Student: The target is a histidine kinase from Rhizobium radiobacter, possibly just one domain of it: MLEALRGKTLMVVEHHSSRPNICVDYLAASGAVVAGPVSSLGQALRILSVQNIDAAIIDVEVDAQMMLHLGTLMDVMGTPFVFASLEKQNSLGYVLSSDRKRLGEIANALFGRPDPSATLH

The starting nanobody is: QVQLVESGGGLVQPRGSLRLSCAASGFKNPIYVMSWYRQAPGKEREMVSTIFIANGRTNYSDSVKGRFTISRDNAKNTVYLHMNSLKPEDTAVYYCNALDGYSGPWGQGTQVTVSS

Predicted structure:
């Protein structure tokens, strides 16, 4: 069980909004609260304007302008984040899926021992 | 049309102060975040400070914490950067940016020069 996620509010930014909310179920099963998922910069900014989040998980497939603005903003806010593939198993990076090992890698990157390069990029 | 106009830059001595202004106009959607960036010669543009317009929450880079203060006029869509205890390392062109849910424009910038 991924205890580090319990009670944490996580913003999930996905590439497009037609996907089912399966990633919400994975994170919620670990005791996290999901803000979103959202699929646009405006939706993400709206969340950040009205609530505090503990971390963000951003789809690697979002466009470059969204990556730049959200990454820069998260850095200045001091909010941990990762770029992850949503439900893709062939990635060497972080993967948001039902696989507990993969979720554990995300949890550790966000809330485990400090690793600034994994959290800030 | 959408515009961001920075002003208030100048030449100042070390440990001096300046107040920069950024006026935003022509935005059709609500502005969620306004930010100050700076770019020194030969360096990448870096975010210095940000303010969430609705609730006034502010954030600062480590390089300026405790010396710079971002604030918003009660009239909205105008933000200020109050710069105190200025150092030669603060010499840069300062840019304002506004995020309304899209990639917002950049202004022309205002030069801040801190003499040695």
């Amino acid at each position: 069980m991924l205890e580090a996620l319990r009670g944490k509010t996580l913003m999930v930014v996905e590439h497009h909004s037609s996907r089912p909310n399966i990633c919400v179920d994975y994170l919620a099963a670990s005791g996290a609260v999901v803000a979103g998922p959202v699929s646009s910069l405006g939706q993400a900014l709206r969340i950040l304007s009205v609530q505090n989040i503990d971390a963000a998980i951003i789809d690697v497939e979002v466009d470059a302008q969204m990556m730049l603005h959200l990454g820069t903003l998260m850095d200045v806010m001091g909010t941990p984040f990762v770029f992850a593939s949503l439900e893709k198993q062939n990635s060497l990076g972080y993967v948001l899926s039902s696989d507990r090992k993969r979720l554990g890698e995300i949890a550790n990157a966000l809330f485990g021992r400090p690793d600034p390069s994994a959290t800030l990029h | 049309q959408v515009q961001l106009v920075e002003s208030g830059g100048g030449l100042v001595q070390p440990r001096g102060s300046l107040r920069l202004s950024c006026a935003a106009s022509g935005f059709k959607n609500p502005i969620y975040v306004m930010s100050w960036y700076r770019q020194a010669p030969g360096k990448e543009r870096e975010m210095v400070s940000t303010i969430f317009i609705a609730n006034g929450r502010t954030n600062y880079s480590d390089s300026v914490k405790g010396r710079f203060t971002i604030s918003r006029d009660n009239a909205k869509n105008t933000v200020y950067l109050h710069m105190n205890s200025l150092k030669p390392e603060d010499t840069a062109v300062y840019y304002c940016n506004a995020l309304d849910g899209y990639s917002g424009p950049w202004g022309q910038g205002t030069q801040v020069t801190v003499s040695s």

Tutor: Nothing here has been measured; the structures and all changes in binding are a model's predictions.

Student: Numbering each chain sequentially, what happens when the binder's threonine 50, in CDR2, goes to serine?

Tutor: Predicted binding is stronger. Thr50 rests against the target's Leu73, whereas serine, a methyl group smaller, only grazes it, and the binder's Val33 takes up contact with that leucine. Trimming the side chain may let the neighboring surface settle better. This mutant becomes the best design so far.

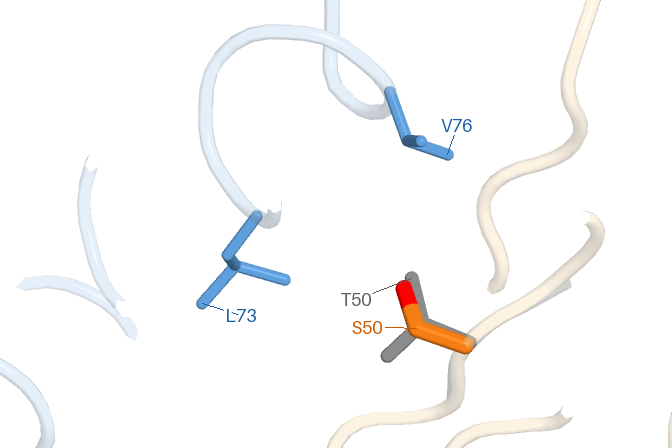
Threonine 50 to serine near the target's Leu73 and Val76, with the old side chain gray, the new one orange and target residues blue. Dashes in these pictures mark polar contacts in a single prediction; the text counts only contacts that most of the models share.

Student: With Ser50 in place, what about arginine 57 to tyrosine, also in CDR2?

Tutor: That is a large predicted loss. Arg57 hydrogen-bonds to the target's Asn52 and the backbone of its Leu48, while the mutant has no reliable placement on the target. Tyrosine probably cannot match arginine's flexible reach and hydrogen-bond donors, so Arg57 stays.

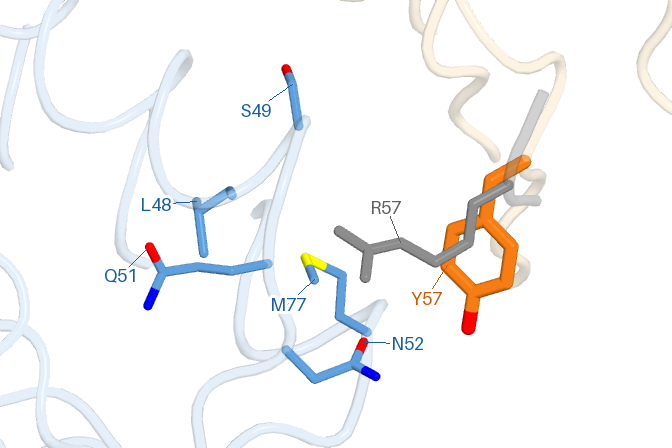
Arginine 57 to tyrosine, with the target's Leu48, Ser49, Gln51, Asn52 and Met77.

Student: And glycine 101 to isoleucine, in CDR3?

Tutor: The swap is predicted to impair binding severely. Gly101 makes a backbone-to-backbone hydrogen bond with the target's Gly42, and with isoleucine the model cannot settle on a complex. Such a close approach may leave no room for a branched side chain, or need a bend that glycine makes easily.

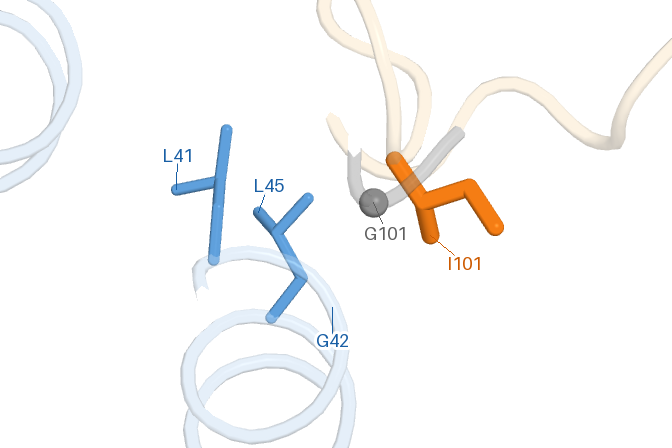
Glycine 101 to isoleucine beside the target's Leu41, Gly42 and Leu45.

Student: How does tyrosine 32 to proline fare, in CDR1?

Tutor: It is far less likely to bind, by the model. Tyr32 lies against the target's Leu45 and Arg46; with proline, no dependable binding arrangement emerges. Proline has little reach, restricts the backbone and lacks an amide hydrogen, so it may distort the loop as well as give up contact.

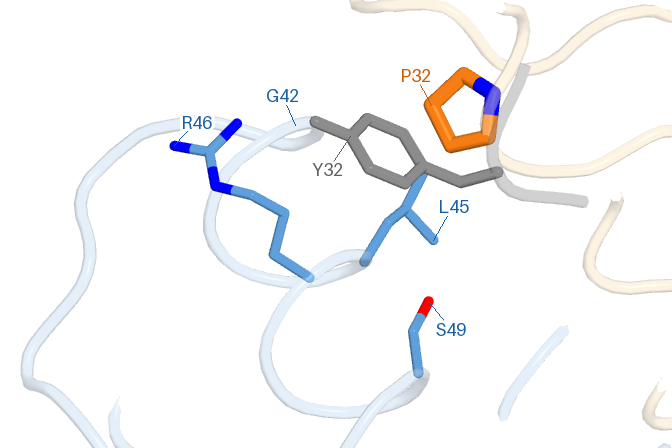
Tyrosine 32 to proline, with the target's Gly42, Leu45, Arg46 and Ser49.

Student: Back in CDR2, what does phenylalanine 52 to tryptophan do?

Tutor: Predicted binding is much weaker. Phe52 nestles against the target's Leu48, Ser49 and Met77, a largely nonpolar patch that suits its ring. The tryptophan mutant cannot be placed with confidence, which suggests that the larger double ring does not fit.

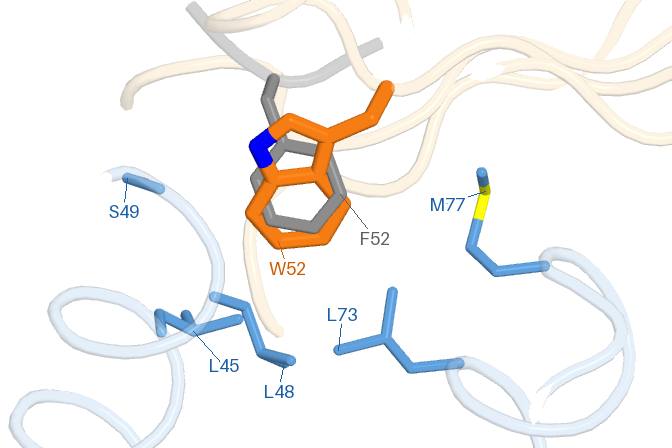
Phenylalanine 52 to tryptophan among the target's Leu45, Leu48, Ser49, Leu73 and Met77.

Student: What about leucine 99 to asparagine, in CDR3?

Tutor: The model predicts a large loss. Leu99 presses against the target's Leu45 and His69, and with asparagine the complex becomes uncertain. The two side chains are similar in size, so the likely problem is putting a polar amide where hydrocarbon covers the target.

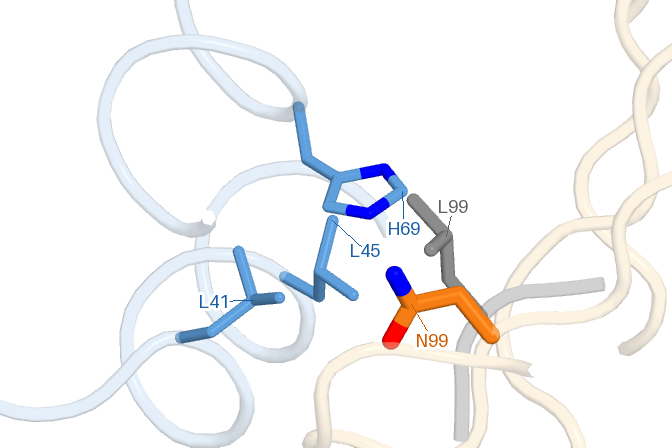
Leucine 99 to asparagine near the target's Leu41, Leu45 and His69.

Student: Suppose phenylalanine 52 goes to threonine.

Tutor: That mutant is much less likely to bind, by the model, and finds no convincing position. Threonine is short and partly polar, so it probably cannot span the target's Leu48, Ser49 and Met77 as the ring does.

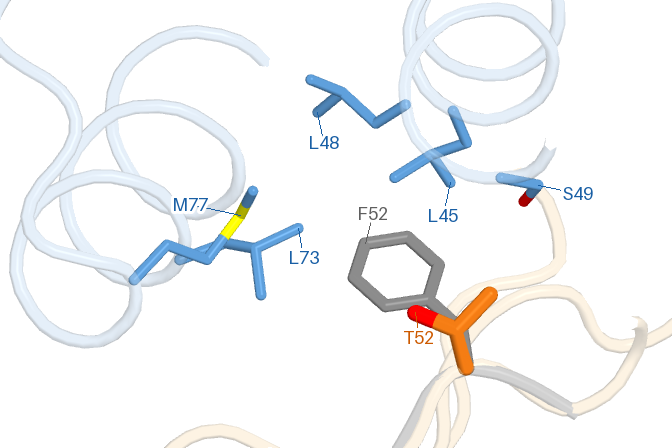
Phenylalanine 52 to threonine, laid onto the earlier design's pose, with the target's Leu45, Leu48, Ser49, Leu73 and Met77.

Student: And asparagine 59 to lysine, in CDR2?

Tutor: It is predicted to impair binding greatly. Asn59, though polar, sits against the target's hydrophobic Val76 and Met77. The lysine mutant has no trustworthy docking, perhaps because a long, charged side chain is harder to accommodate there than a compact, neutral one.

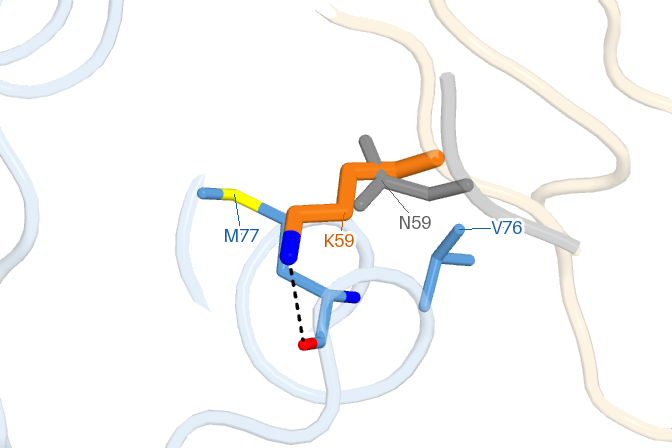
Asparagine 59 to lysine beside the target's Val76 and Met77.

Student: What is the outcome for phenylalanine 52 to arginine?

Tutor: A large predicted loss, with no well-defined complex. Arginine has the length to reach the target's Leu48, Ser49 and Met77, but it would replace a nonpolar ring with a charge that is probably costly to bury there.

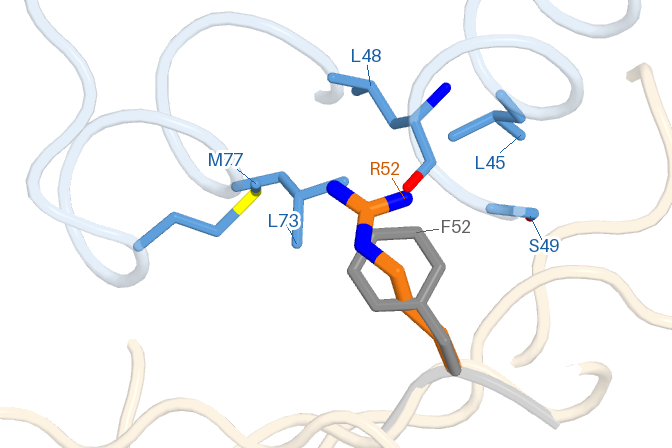
Phenylalanine 52 to arginine, laid onto the earlier design's pose, with the target's Leu45, Leu48, Ser49, Leu73 and Met77.

Student: And phenylalanine 52 to tyrosine?

Tutor: Predicted binding is far weaker. Tyrosine adds only a hydroxyl to the ring that meets the target's Leu48, Ser49 and Met77, yet the model loses confidence in the placement. Taken together, the swaps here suggest a snug site that is particular about both shape and polarity.

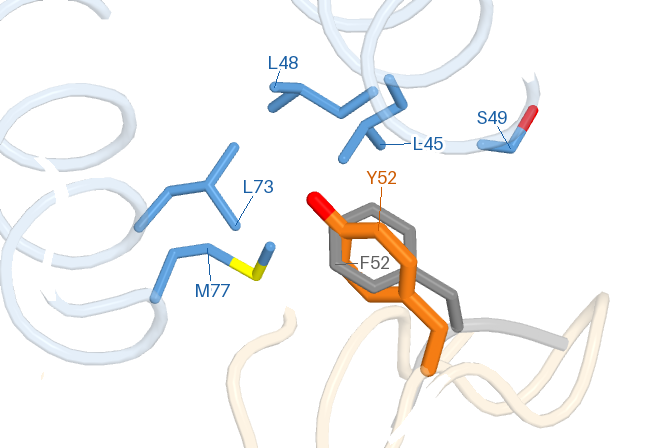
Phenylalanine 52 to tyrosine, with the target's Leu45, Leu48, Ser49, Leu73 and Met77.

Student: How about leucine 99 to aspartate?

Tutor: This swap is predicted to impair binding heavily. Leucine's fit against the target's Leu45 and His69 gives way to an unresolved complex. As with asparagine, a polar group seems unwelcome, and a carboxylate is especially costly to strip of water. The best design so far still carries only the Ser50 swap.

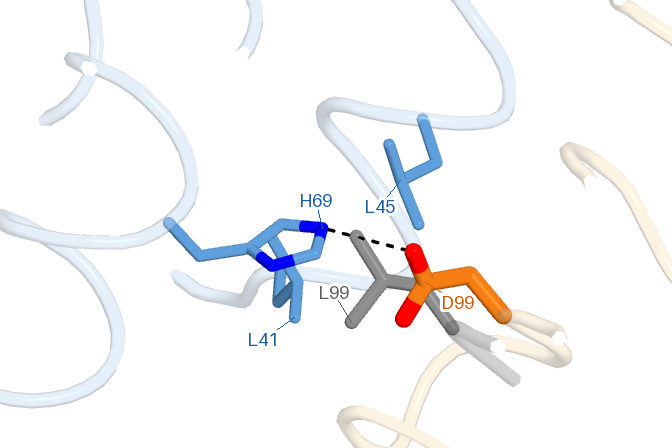
Leucine 99 to aspartate near the target's Leu41, Leu45 and His69.

Student: What happens with proline 30 to aspartate, in CDR1?

Tutor: That is a large predicted gain. Neither residue keeps a steady contact with the target, so the contacts do not explain it. Removing proline might let the loop adopt a better shape, or the negative charge might help from a distance, but both are conjecture. Asp30 joins Ser50 in the best design so far.

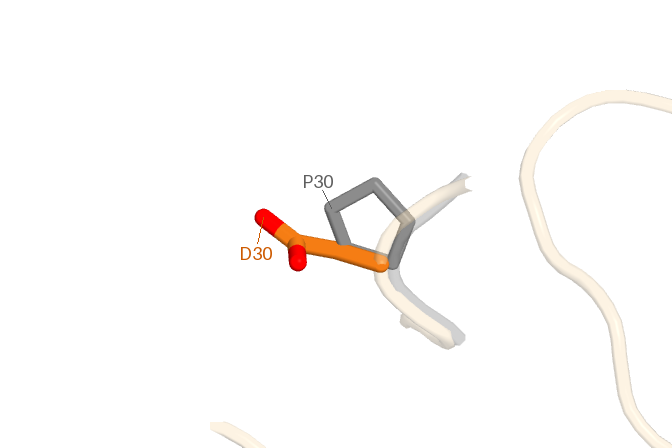
Proline 30 to aspartate, with no target residue close enough to be drawn.

Student: On that background, what about asparagine 55 to aspartate, in CDR2?

Tutor: Predicted binding is essentially unchanged. Asn55 hydrogen-bonds to the backbone of the target's Ser49. Aspartate, lacking the amide donor, only brushes that residue, but the binder's Arg57 now bonds to the same backbone, which may compensate. The swap is not kept.

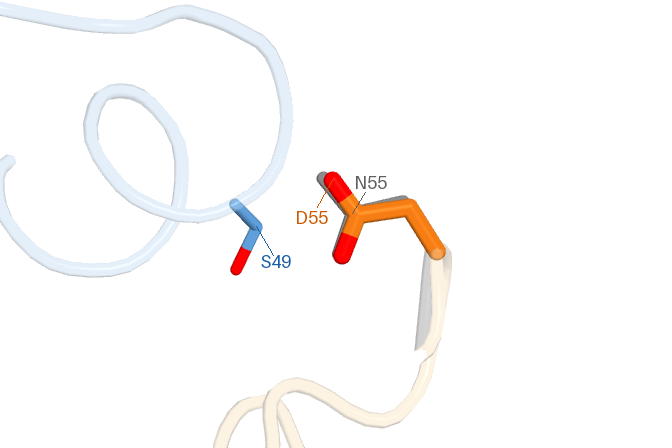
Asparagine 55 to aspartate beside the target's Ser49.

Student: What does phenylalanine 52 to tyrosine do now that Asp30 is present?

Tutor: Again the mutant is far less likely to bind, by the model. In this design Phe52 touches the target's Leu73 along with Leu48, Ser49 and Met77, and tyrosine still yields no credible complex. Asp30 evidently does not make up for a hydroxyl at this site.

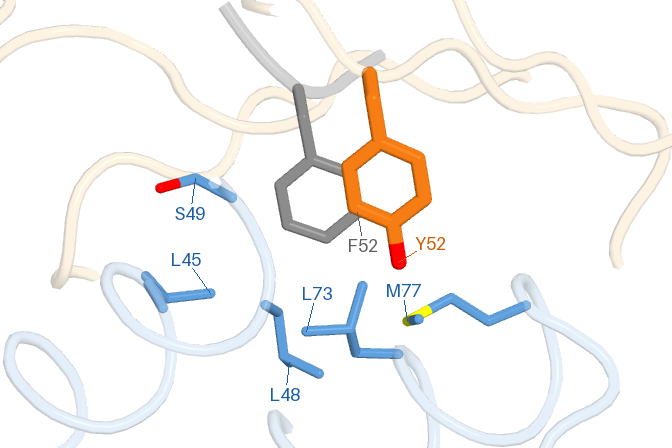
Phenylalanine 52 to tyrosine in the Asp30 design, with the target's Leu45, Leu48, Ser49, Leu73 and Met77.

Student: And tyrosine 102 to arginine, in CDR3?

Tutor: Predicted binding is much weaker. Both side chains merely skim the target's Leu41, and the binder's Ser103 even gains packing against the target's Gln65, so the contacts leave the loss unexplained. Tyrosine may support the loop's shape, or the added charge may be unfavorable. Tyr102 stays.

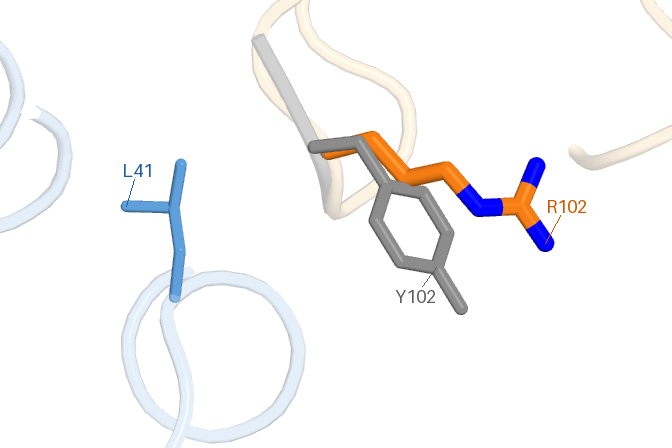
Tyrosine 102 to arginine near the target's Leu41.

Student: What about tyrosine 32 to isoleucine?

Tutor: It is predicted to improve binding. Isoleucine keeps tyrosine's contacts with the target's Leu45 and Arg46 and adds Gly42. The binder's Val33 shifts its contact from the target's Leu73 to Leu45, while the binder's Asn59 loses touch with Val76. A compact hydrophobic side chain seems to fit this helix better than the ring, without proline's backbone restrictions. Ile32 is carried into the best design so far.

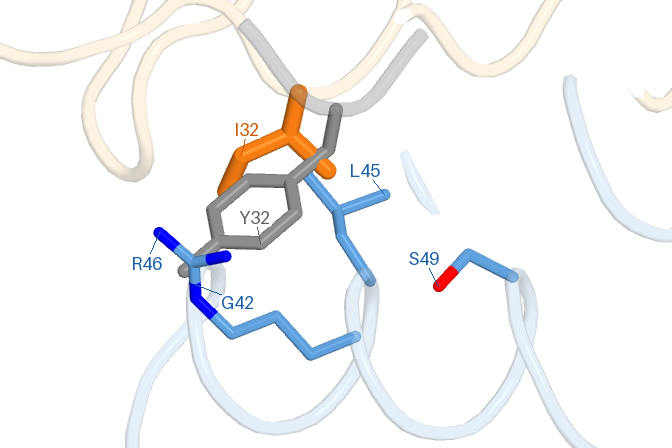
Tyrosine 32 to isoleucine, with the target's Gly42, Leu45, Arg46 and Ser49.

Student: From there, how does asparagine 55 to arginine fare?

Tutor: The model predicts no real change in binding. The hydrogen bond to the backbone of the target's Ser49 is traded for contact with its Val50. The binder's Arg57 gains a bond to the target's Gln51 backbone, and Ile32 loses contact with Gly42. Since either charge is tolerated, position 55 looks permissive. Asn55 remains.

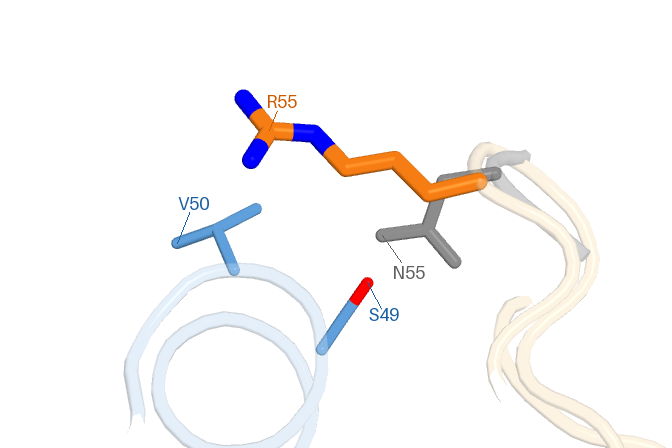
Asparagine 55 to arginine beside the target's Ser49 and Val50.

Student: And leucine 99 to phenylalanine?

Tutor: That is a predicted loss, and the binder shifts on the target. The ring leaves the target's Leu45 and His69 for Leu41, Thr72, Leu73 and Val76. The binder's Val33 and Ser35 now meet Val76, with Ser35 also hydrogen-bonding to its backbone. However, Ile32 loses the target's Gly42 and Arg46, and Val33 loses Leu45. The bulkier ring seems to pull CDR1 off its helix, at a cost the new contacts do not repay. Leu99 is retained.

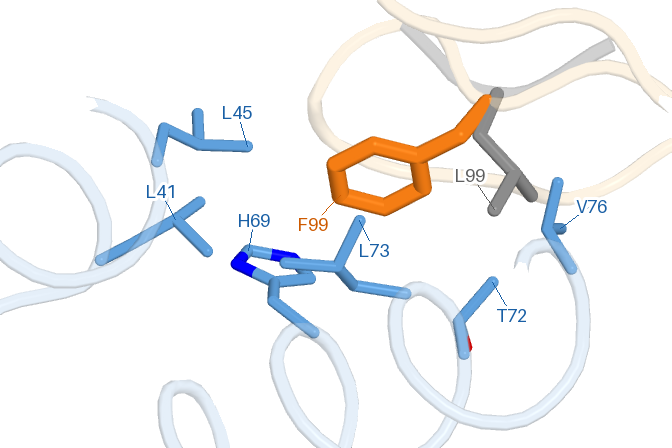
Leucine 99 to phenylalanine, with the old binder laid onto the new pose and the target's Leu41, Leu45, His69, Thr72, Leu73 and Val76.

Student: Which design is best overall?

Tutor: The one combining threonine 50 to serine, proline 30 to aspartate and tyrosine 32 to isoleucine. Its predicted binding is far stronger than the starting design's, and its interface is modelled with confidence. Its sequence is: QVQLVESGGGLVQPRGSLRLSCAASGFKNDIIVMSWYRQAPGKEREMVSSIFIANGRTNYSDSVKGRFTISRDNAKNTVYLHMNSLKPEDTAVYYCNALDGYSGPWGQGTQVTVSS

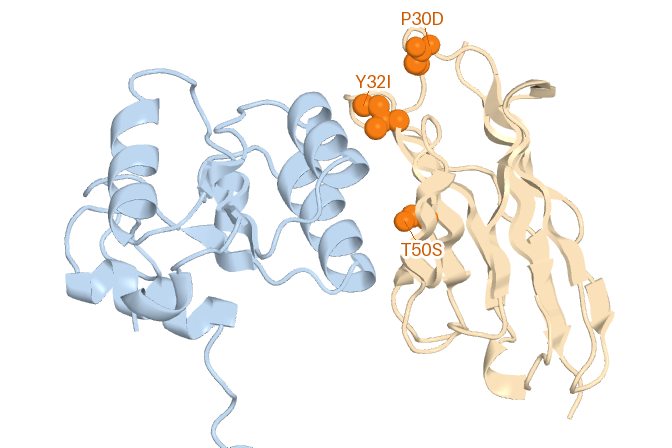
The whole final complex, with the target pale blue, the binder pale orange and the side chains that differ from the start as orange spheres.

Student: What does this target want from a binder?

Tutor: The predictions favor closely fitted, nonpolar side chains against its helices. The binder's Phe52 covers the target's Leu48, Ser49, Leu73 and Met77, and no replacement tried is tolerated. Leu99 suits the target's Leu45 and His69 better than polar or bulkier residues do. Ile32 meets the target's Gly42, Leu45 and Arg46, with Val33 alongside. From the binder's framework, Tyr37 touches the target's Thr72, and Met47 its Thr72, Leu73 and Val76, though neither is varied here.

Among the binder's polar residues, the model favors Arg57 for hydrogen bonds to the target's Leu48 and Ser49 backbone, compact Asn59 against its Met77, and a small serine at 50. Ser103, also untested, bonds to the target's Gln65, while position 55 tolerates either charge. Asp30 and Tyr102 are favored despite little or no direct contact. The predictions argue against proline at 30 or 32, bulk in place of Gly101, a change of size or polarity at 52 or 99, and lysine at 59 or arginine at 102.